Engineer: The target is a GIY-YIG domain-containing protein from a Calditrichota bacterium, possibly just one domain of it: MQTKKEIKEAYKSLRFRAGIFQIKNTLHERIYLQTTTDLDRAFNADLFKLNAGMHPNKLLQKDWNELGASNFEMTSYDELAVKDTLSPAEIQQELRALLEMHISELKNTEKLVY

The starting binder is an antibody Fv: VH: EVQLVESGGGLVQPKGSLKLSCAASGFTFSKRWMNWVRQAPGKGLEWVARIINKDNNYVTYYADSVKDRFTISRDDSQSMLYLQMNNLKTEDTAMYYCVRMDGAYWGQGTSVTVSS VL: DIQMTQSPASLSASVGETVTITCRASGNIDDDLAWFQQKQGKSPQLLVYNANLLEDGVPSRFSGSGSGTQYSLKINSLQPEDFGSYYCQHVDESSITFGGGTKLEIK

Predicted complex (target, then binder):
């Protein structure tokens, strides 16, 4: 019979996959990267905002309106290795650092970025 | 220049009906999601209804306070947004605003007064 | 449904002061929050979207901050044209929720 501590530890290990997701304009070869705490559901909020015309990235929103959803690909870009001891705030700090690293790499290789 | 111009407000008795219009210009209306938002005298802002675009099947959403009494609709060929208001109540008294989904553009509003 | 609790309901301040208005959500809204200004007799105007991004044409003395369930609008060096009402807003797939509003009066 599992103890209450063992049940709590198992629940903590069922964390969602945190990482970086990508929205790629396949026509112009331009990449949008953003953090998520749940890669398996990464696009729901952004897809809603894009369809609603209220995405915070104005250039991405403009291209979405002009080209339509079929010219974009939405994929996982990287996954953050999350330690059980990280707080929600620490996870956000790690995600921002990971995002910054990837954006810098794209710019250093002269890729188009949103 | 983006413009949203509401019309059709006025004085109406309880249980009566009224239809509001909003004329849109300066943007591709048919691609935009639209909302109605109202403001009772001296009170805050209250969302009323939303209609999405043709590409997403014109799905509509309503605040609980107006559900089954109000109907939001649009005519993309004329760039018009509508709000049909039936079975009106005194608590429906407000300034009604036509608002684009991104919140960046609001009309000047049209006043509705429901009073016996 | 997410509820938005805005405070204070009213606020008086002098020109040149810094003021802060807060908005608390009943659950995590992931920075999906906007701030609006409404001057008396006028329609609302968008100030801030996505919690901390300024709308084009909005003076830099306005700034938004916060995360999770707690968000703030800060107005540095208050000007006479800043008086009016302020509202926070959260948008989701099926609805829009506004805070109760803050009336800012300039002394």
């Amino acid at each position: 019979m599992q103890t209450k501590k063992e049940i709590k530890e198992a629940y903590k290990s069922l964390r969602f996959r945190a990482g970086i997701f990508q929205i790629k304009n396949t026509l112009h070869e331009r990449i949008y990267l953003q953090t998520t705490t749940d890669l398996d559901r990464a696009f729901n909020a952004d897809l809603f905002k894009l369809n609603a015309g209220m995405h915070p990235n104005k250039l991405l929103q403009k291209d979405w309106n002009e080209l339509g959803a079929s010219n974009f690909e939405m994929t996982s870009y990287d996954e953050l290795a999350v330690k059980d001891t990280l707080s929600p705030a620490e996870i956000q700090q790690e995600l921002r650092a990971l995002l910054e690293m990837h954006i810098s790499e794209l710019k250093n290789t002269e890729k188009l970025v949103y | 220049e983006v413009q949203l111009v509401e019309s059709g407000g006025g004085l109406v008795q309880p249980k009566g009906s009224l239809k509001l219009s909003c004329a849109a210009s300066g943007f591709t209306f048919s691609k935009r999601w639209m909302n109605w938002v109202r403001q009772a005298p001296g009170k805050g802002l209250e969302w009323v209804a939303r209609i999405i675009n043709k590409d997403n099947n014109y799905v509509t959403y309503y605040a609980d306070s107006v559900k089954d009494r109000f109907t939001i609709s649009r005519d993309d060929s004329q760039s018009m947004l509508y709000l049909q208001m039936n079975n009106l109540k005194t608590e429906d008294t407000a300034m009604y605003y036509c608002v684009r989904m991104d919140g960046a553009y609001w009309g000047q509003g049209t006043s509705v007064t429901v009073s016996s | 449904d997410i509820q938005m609790t805005q405070s204070p309901a009213s606020l008086s301040a002098s020109v040149g002061e810094t003021v802060t208005i807060t908005c608390r959500a009943s659950g995590n809204i992931d920075d999906d929050l906007a701030w609006f200004q409404q001057k008396q007799g006028k329609s609302p105007q968008l100030l801030v979207y996505n919690a901390n991004l300024l709308e084009d044409g909005v003076p830099s003395r306005f700034s938004g901050s916060g995360s999770g369930t707690q968000y703030s609008l800060k107005i540095n060096s208050l000007q006479p044209e800043d008086f009016g009402s302020y509202y926070c807003q959260h948008v989701d797939e099926s609805s829009i929720t506004f805070g109760g509003g803050t009336k800012l009066e300039i002394k």

Where do they meet?

Analyst: On a helix carrying the target's Phe48, Lys49, Asn51 and Ala52, the following loop with Met54 and Pro56, and a stretch from Lys58 to Ser70. Every structure and binding outcome here is a computer prediction, not a measurement. Binder residues take H: or L: for heavy or light chain, numbered sequentially along each; target residues have no prefix. The parent is the best design so far.

Engineer: H:Arg32 hydrogen-bonds to the Gly53 backbone, H:Asp102 rests on Met54, and L:Asp92 grazes Phe48. What's the verdict on H:Arg32→Tyr/H:Asp102→Tyr/L:Asp92→Glu?

Analyst: Unfavourable, with much weaker predicted binding. No reliable pose emerges. Two new rings may crowd the Gly53–Met54 loop, but the swaps can't be judged separately.

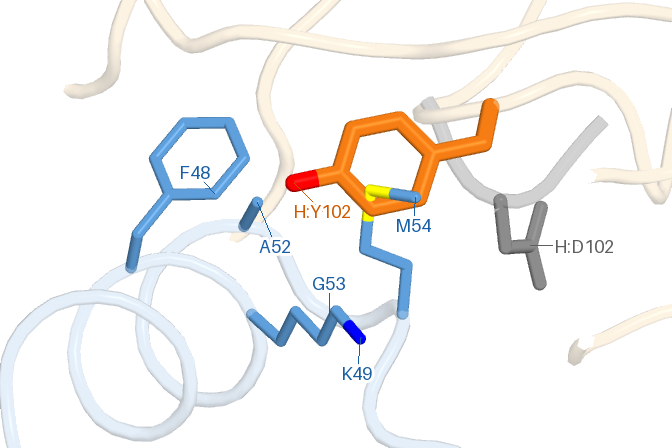
H:Asp102→Tyr, laid onto the parent's pose near Gly53 and Met54, with the old side chain gray, the new one orange and target residues blue. Throughout, dashed lines are the polar contacts of just the one model drawn; the description keeps to bonds found in a majority of the models.

Engineer: L:Tyr49 lies against Pro56 and Lys58, L:Val91 against Phe48 and Met54, and L:Glu93 against Phe48. Is binding enhanced by L:Tyr49→Asp/L:Val91→Leu/L:Glu93→Trp?

Analyst: No, it's predicted to be greatly diminished, and the binder's placement becomes uncertain. Possibly two larger side chains don't fit around Phe48.

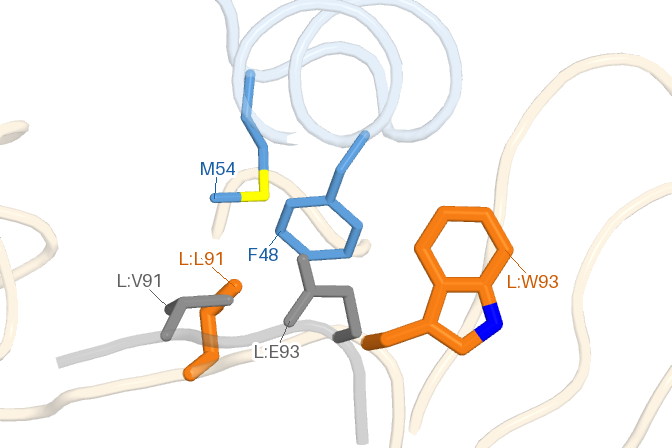
L:Val91→Leu and L:Glu93→Trp beside Phe48 and Met54.

Engineer: H:Asp102 sits on Met54, while L:Leu53 only brushes Pro56. Does H:Asp102→Asn/L:Leu53→Phe weaken binding?

Analyst: Yes, severely, in the prediction. Asparagine keeps aspartate's shape, so the lost charge may matter, but without a trustworthy pose, contacts can't explain it.

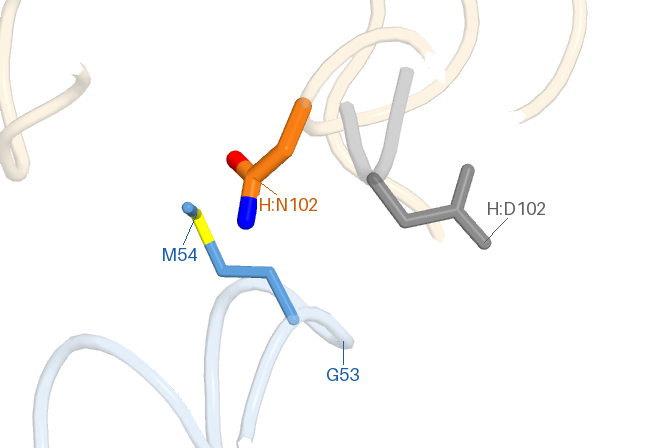
H:Asp102→Asn, laid onto the parent's pose by Gly53 and Met54.

Engineer: Would L:Tyr49→Ser alone strengthen the grip? That framework tyrosine leans on Pro56 and Lys58.

Analyst: Yes, it strengthens predicted binding, and this variant becomes the parent. Serine makes no lasting contact, but L:Leu53 now settles onto Pro56. Removing the ring probably lets CDR-L2 fit closer.

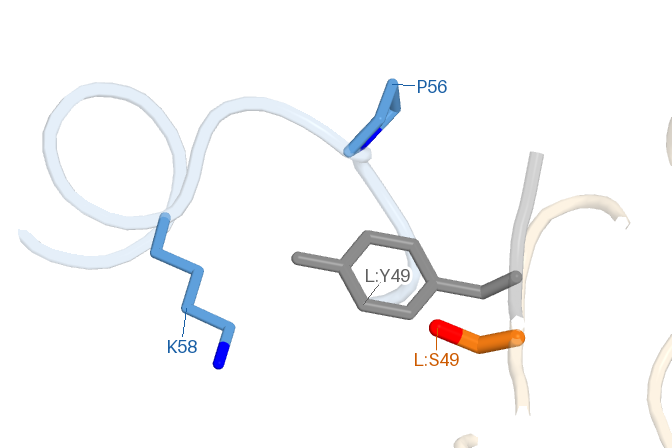
L:Tyr49→Ser near Pro56 and Lys58.

Engineer: In this parent, H:Lys31 hydrogen-bonds to the Asn65 backbone, H:Arg32 skims Gly53 and Asn65, and L:Asp32 forms a salt bridge with Lys49. Is H:Lys31→Asp/H:Arg32→Tyr/L:Asp32→Phe an upgrade or a downgrade?

Analyst: A predicted downgrade. L:Phe32 covers Ala45, Phe48 and Lys49, H:Asp31 rests against Asn65, and H:Tyr32 hardly reaches Gly53. The added packing may not repay the lost hydrogen bond and salt bridge.

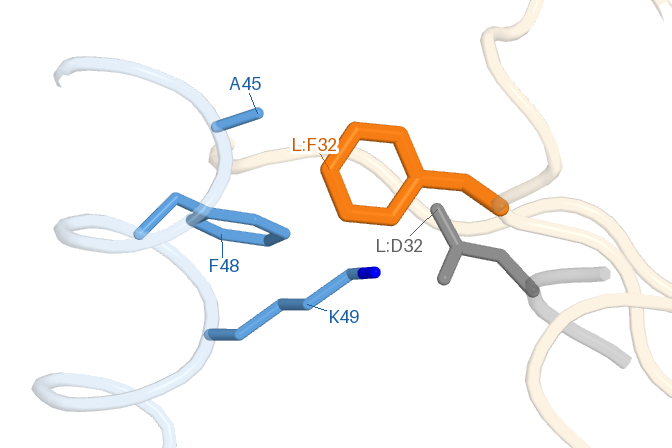
L:Asp32→Phe with Ala45, Phe48 and Lys49.

Engineer: Can you tell me whether H:Arg32→Tyr/L:Asn52→Asp/L:Val91→Thr improves or worsens binding? The arginine's contacts are faint, L:Asn52 has no steady ones, and the valine touches Phe48 and Met54.

Analyst: It worsens modelled binding sharply. H:Tyr32 packs against Gly53 and hydrogen-bonds to Asn65, and L:Asp52 stays clear, but L:Thr91 loses Phe48. A hydroxyl may suit that greasy patch poorly. Tyrosine at H:32 is also suspect, since all three variants carrying it fall behind.

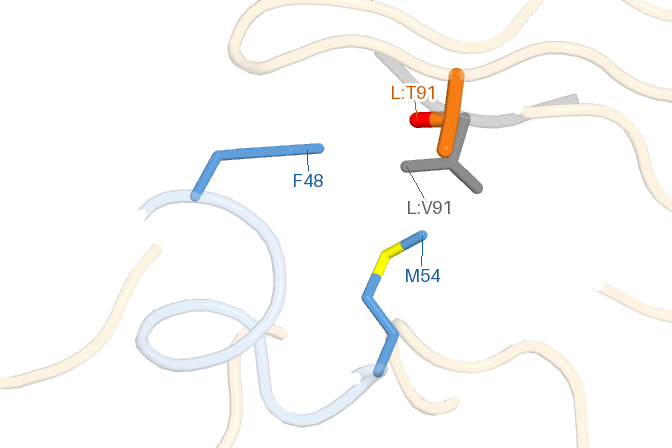
L:Val91→Thr beside Phe48 and Met54.

Engineer: H:Met101, in CDR-H3, contacts Ala52 and Met54, and L:Asp32 pairs with Lys49. What's the verdict on H:Met101→Phe/L:Asp32→Glu?

Analyst: Strongly unfavourable for predicted binding, with no dependable pose. A rigid ring may not fit where flexible methionine does, or the longer acid may disturb the salt bridge.

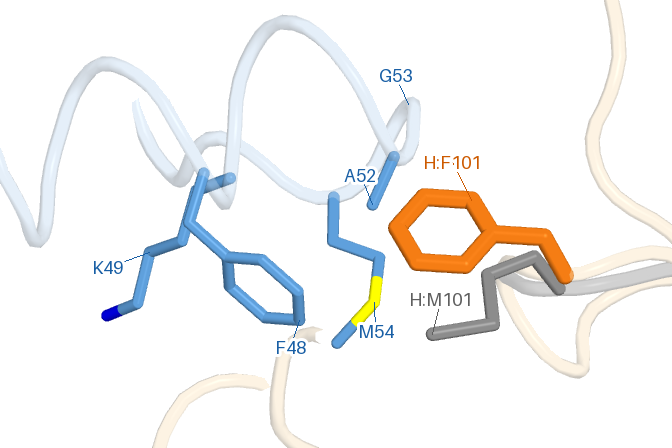
H:Met101→Phe, laid onto the parent's pose near Phe48, Ala52 and Met54.

Engineer: H:Lys31 bonds to the Asn65 backbone, H:Asp102 now just grazes Ala52, Gly53 and Met54, and L:Val91 meets Phe48 and Met54. Is binding enhanced by H:Lys31→Arg/H:Asp102→Thr/L:Val91→Ala?

Analyst: No, the computed binding is heavily diminished, and the pose is unresolved. Alanine offers less nonpolar surface, and this is the third variant lacking H:Asp102 to fare so badly, though none isolates that swap.

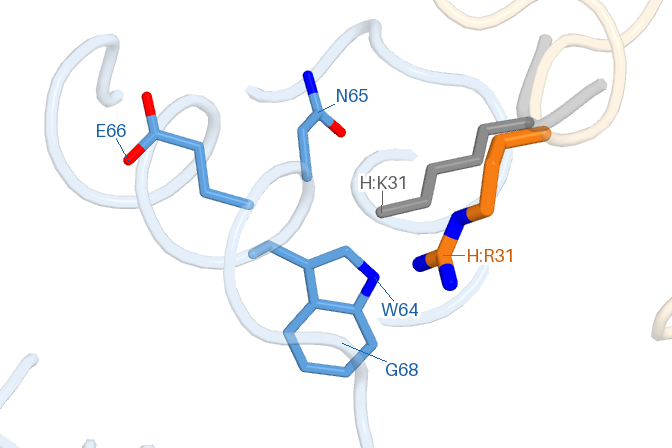
H:Lys31→Arg, laid onto the parent's pose near Trp64, Asn65 and Glu66.

Engineer: L:Asn50 hydrogen-bonds to Lys49 and lies against Pro56. Does L:Asn50→Glu weaken binding?

Analyst: Yes, the predicted drop is large. Glutamate keeps Pro56 and even forms a salt bridge with Lys49, so the contacts don't explain it. Perhaps partly burying another acid near L:Asp32 costs more than the bridge returns.

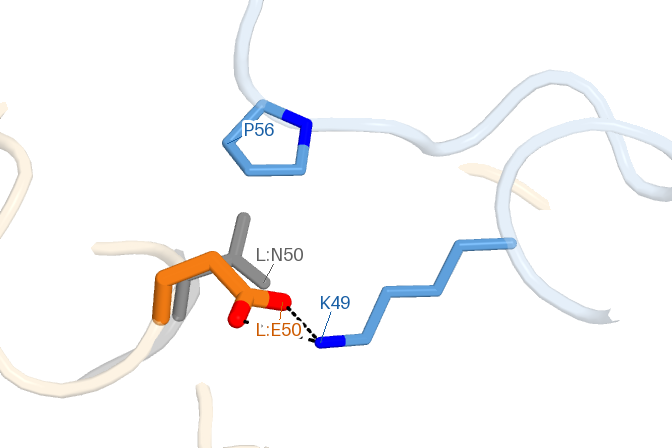
L:Asn50→Glu by Lys49 and Pro56, with the parent laid onto the variant's pose.

Engineer: Would H:Lys31→Asn/L:Leu53→Phe/L:Asp92→Glu strengthen the grip? The lysine holds the Asn65 backbone, the leucine sits on Pro56, and the aspartate brushes Phe48.

Analyst: No, predicted binding stays roughly where it was, so the parent stands. H:Asn31 loses the hydrogen bond and L:Glu92 remains marginal. L:Phe53 moves to Lys58, which gains hydrogen bonds from L:Ser49 and L:Asn50. Gains and losses seem to cancel.

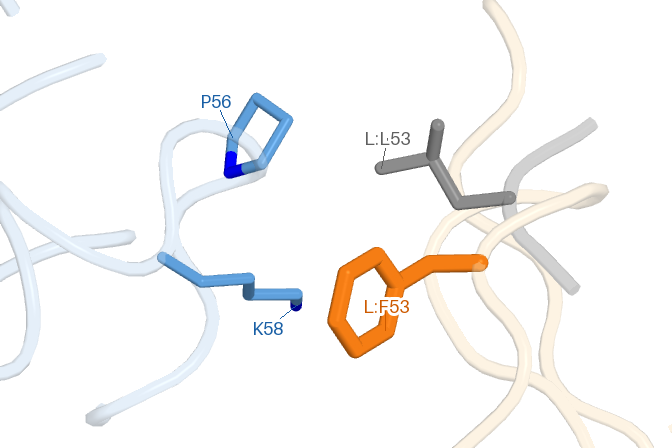
L:Leu53→Phe with Pro56 and Lys58.

Engineer: Is H:Lys31→Asp/H:Asn56→Gln/L:Asp32→Leu an upgrade or a downgrade? H:Lys31 has its Asn65 bond, L:Asp32 has its Lys49 bridge, and H:Asn56 makes no regular contact.

Analyst: A predicted upgrade, and the new parent. The pose shifts. H:Asp31 nestles against Gly68, Ala69 and Ser70, hydrogen-bonding to the backbone of the last two and to the serine side chain. H:Gln56 reaches Leu47, and L:Leu32 contacts Phe48, Lys49 and Met54. H:Arg32 takes over the Asn65 backbone, while H:Trp33 gains Leu47 but loses Ala52 and its Asn51 hydrogen bond.

Aspartate is well suited to accepting hydrogen bonds from a loop's backbone amides. Yet it also appeared in a losing variant, so its benefit probably depends on the accompanying swaps and this pose.

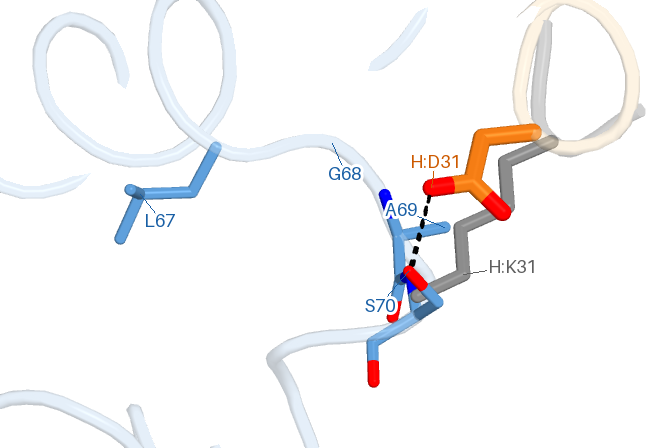
H:Lys31→Asp by Gly68, Ala69 and Ser70, with the earlier parent laid onto the variant's pose.

Engineer: In CDR-L3, L:Val91 still touches Phe48 and Met54, and L:Asp92 skims Phe48. Can you tell me whether L:Val91→Ser/L:Asp92→Gly improves or worsens binding?

Analyst: It's predicted to worsen it. Serine keeps only Met54, the pose moves, and H:Asp31 lets go of Gly68 and Ala69. As with threonine, a polar residue at L:91 loses Phe48. Glycine may also loosen the loop.

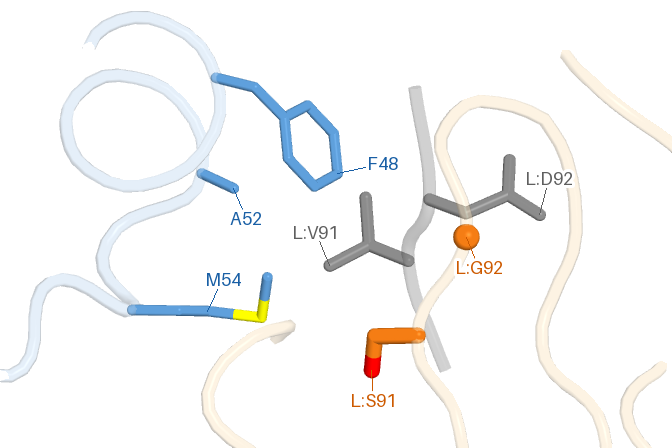
L:Val91→Ser and L:Asp92→Gly near Phe48, Ala52 and Met54.

Engineer: L:Asn50 now rests on Met54, L:Glu93 on Phe48, and L:Asp56 has no steady partner. What's the verdict on L:Asn50→Ile/L:Asp56→Trp/L:Glu93→Met?

Analyst: Unfavourable, with weaker binding expected. Isoleucine adds Pro56, methionine keeps Phe48, and tryptophan finds no lasting contact. Nothing there explains the decline, but extra hydrophobicity evidently isn't enough.

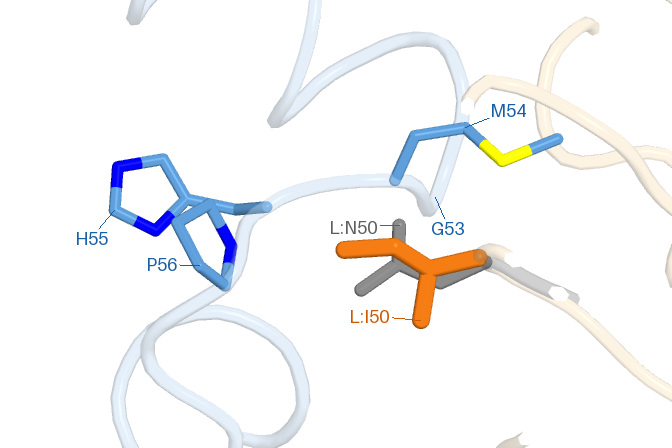
L:Asn50→Ile beside Met54, His55 and Pro56.

Engineer: H:Asp31 holds the Gly68–Ser70 loop, H:Trp33 spans Leu47, Phe48 and Asn51, and L:Glu93 touches Phe48. Is binding enhanced by H:Asp31→Lys/H:Trp33→Glu/L:Glu93→Ser?

Analyst: No, it's greatly diminished in the prediction. The pose shifts, and lysine bonds to the Glu66 and Leu67 backbone instead. H:Glu33 and L:Ser93 scarcely reach the target, and H:Arg32 loses its Asn65 bond. Stripping the cover from Leu47 and Phe48 while undoing the aspartate's hydrogen bonds likely accounts for it.

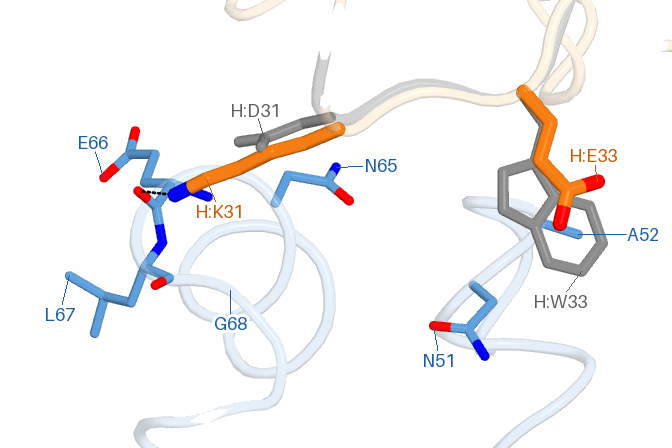
H:Asp31→Lys and H:Trp33→Glu near Asn51, Ala52 and Asn65 to Gly68, with the parent laid onto the variant's pose.

Engineer: H:Ala104 has no consistent contact, and L:Val91 sits against Phe48 and Met54. Does H:Ala104→Arg/L:Val91→Pro weaken binding?

Analyst: No, it strengthens predicted binding, so both swaps are kept. Proline retains Phe48 and Met54, and arginine just brushes Asn65. L:Asn50 gains a hydrogen bond to the Met54 backbone, though H:Gln56 leaves Leu47 and L:Leu32 leaves Phe48. Proline may stiffen CDR-L3 while staying compact and nonpolar, but neither swap can claim the gain alone.

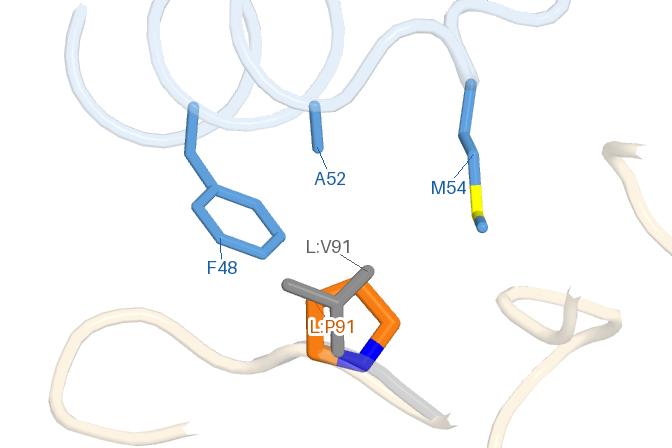
L:Val91→Pro with Phe48, Ala52 and Met54.

Engineer: Which design comes out best overall?

Analyst: That one, with a confidently modelled interface and far better predicted binding than the start. It carries H:Lys31→Asp/H:Asn56→Gln/H:Ala104→Arg/L:Asp32→Leu/L:Tyr49→Ser/L:Val91→Pro: VH: EVQLVESGGGLVQPKGSLKLSCAASGFTFSDRWMNWVRQAPGKGLEWVARIINKDQNYVTYYADSVKDRFTISRDDSQSMLYLQMNNLKTEDTAMYYCVRMDGRYWGQGTSVTVSS VL: DIQMTQSPASLSASVGETVTITCRASGNIDDLLAWFQQKQGKSPQLLVSNANLLEDGVPSRFSGSGSGTQYSLKINSLQPEDFGSYYCQHPDESSITFGGGTKLEIK

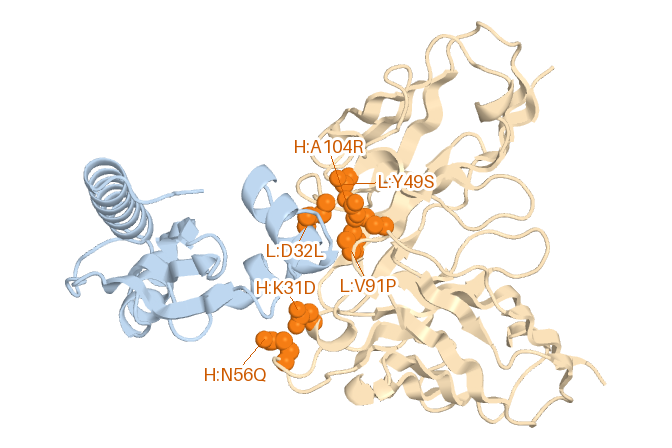
The whole final complex, with the target pale blue, the binder pale orange and side chains that differ from the start as orange spheres.

Engineer: So what does this target want from a binder?

Analyst: The predictions favour nonpolar cover over Leu47, Phe48 and Met54: tryptophan at H:33, methionine at H:101, leucine at L:32 and a compact residue such as proline at L:91. Around that, they favour hydrogen bonds to the target's backbone: H:Asp31 to Ala69 and Ser70, H:Arg32 to Trp64 and Asn65, H:Asp102 through its own backbone to Asn51, and L:Asn50 to Met54. At L:49, small serine is preferred to tyrosine.

They disfavour glutamate at L:50, despite its salt bridge. Less certainly, because those swaps come in groups, they argue against polar residues at L:91, aromatic rings at H:32 or H:101, and replacing H:Trp33 or H:Asp102.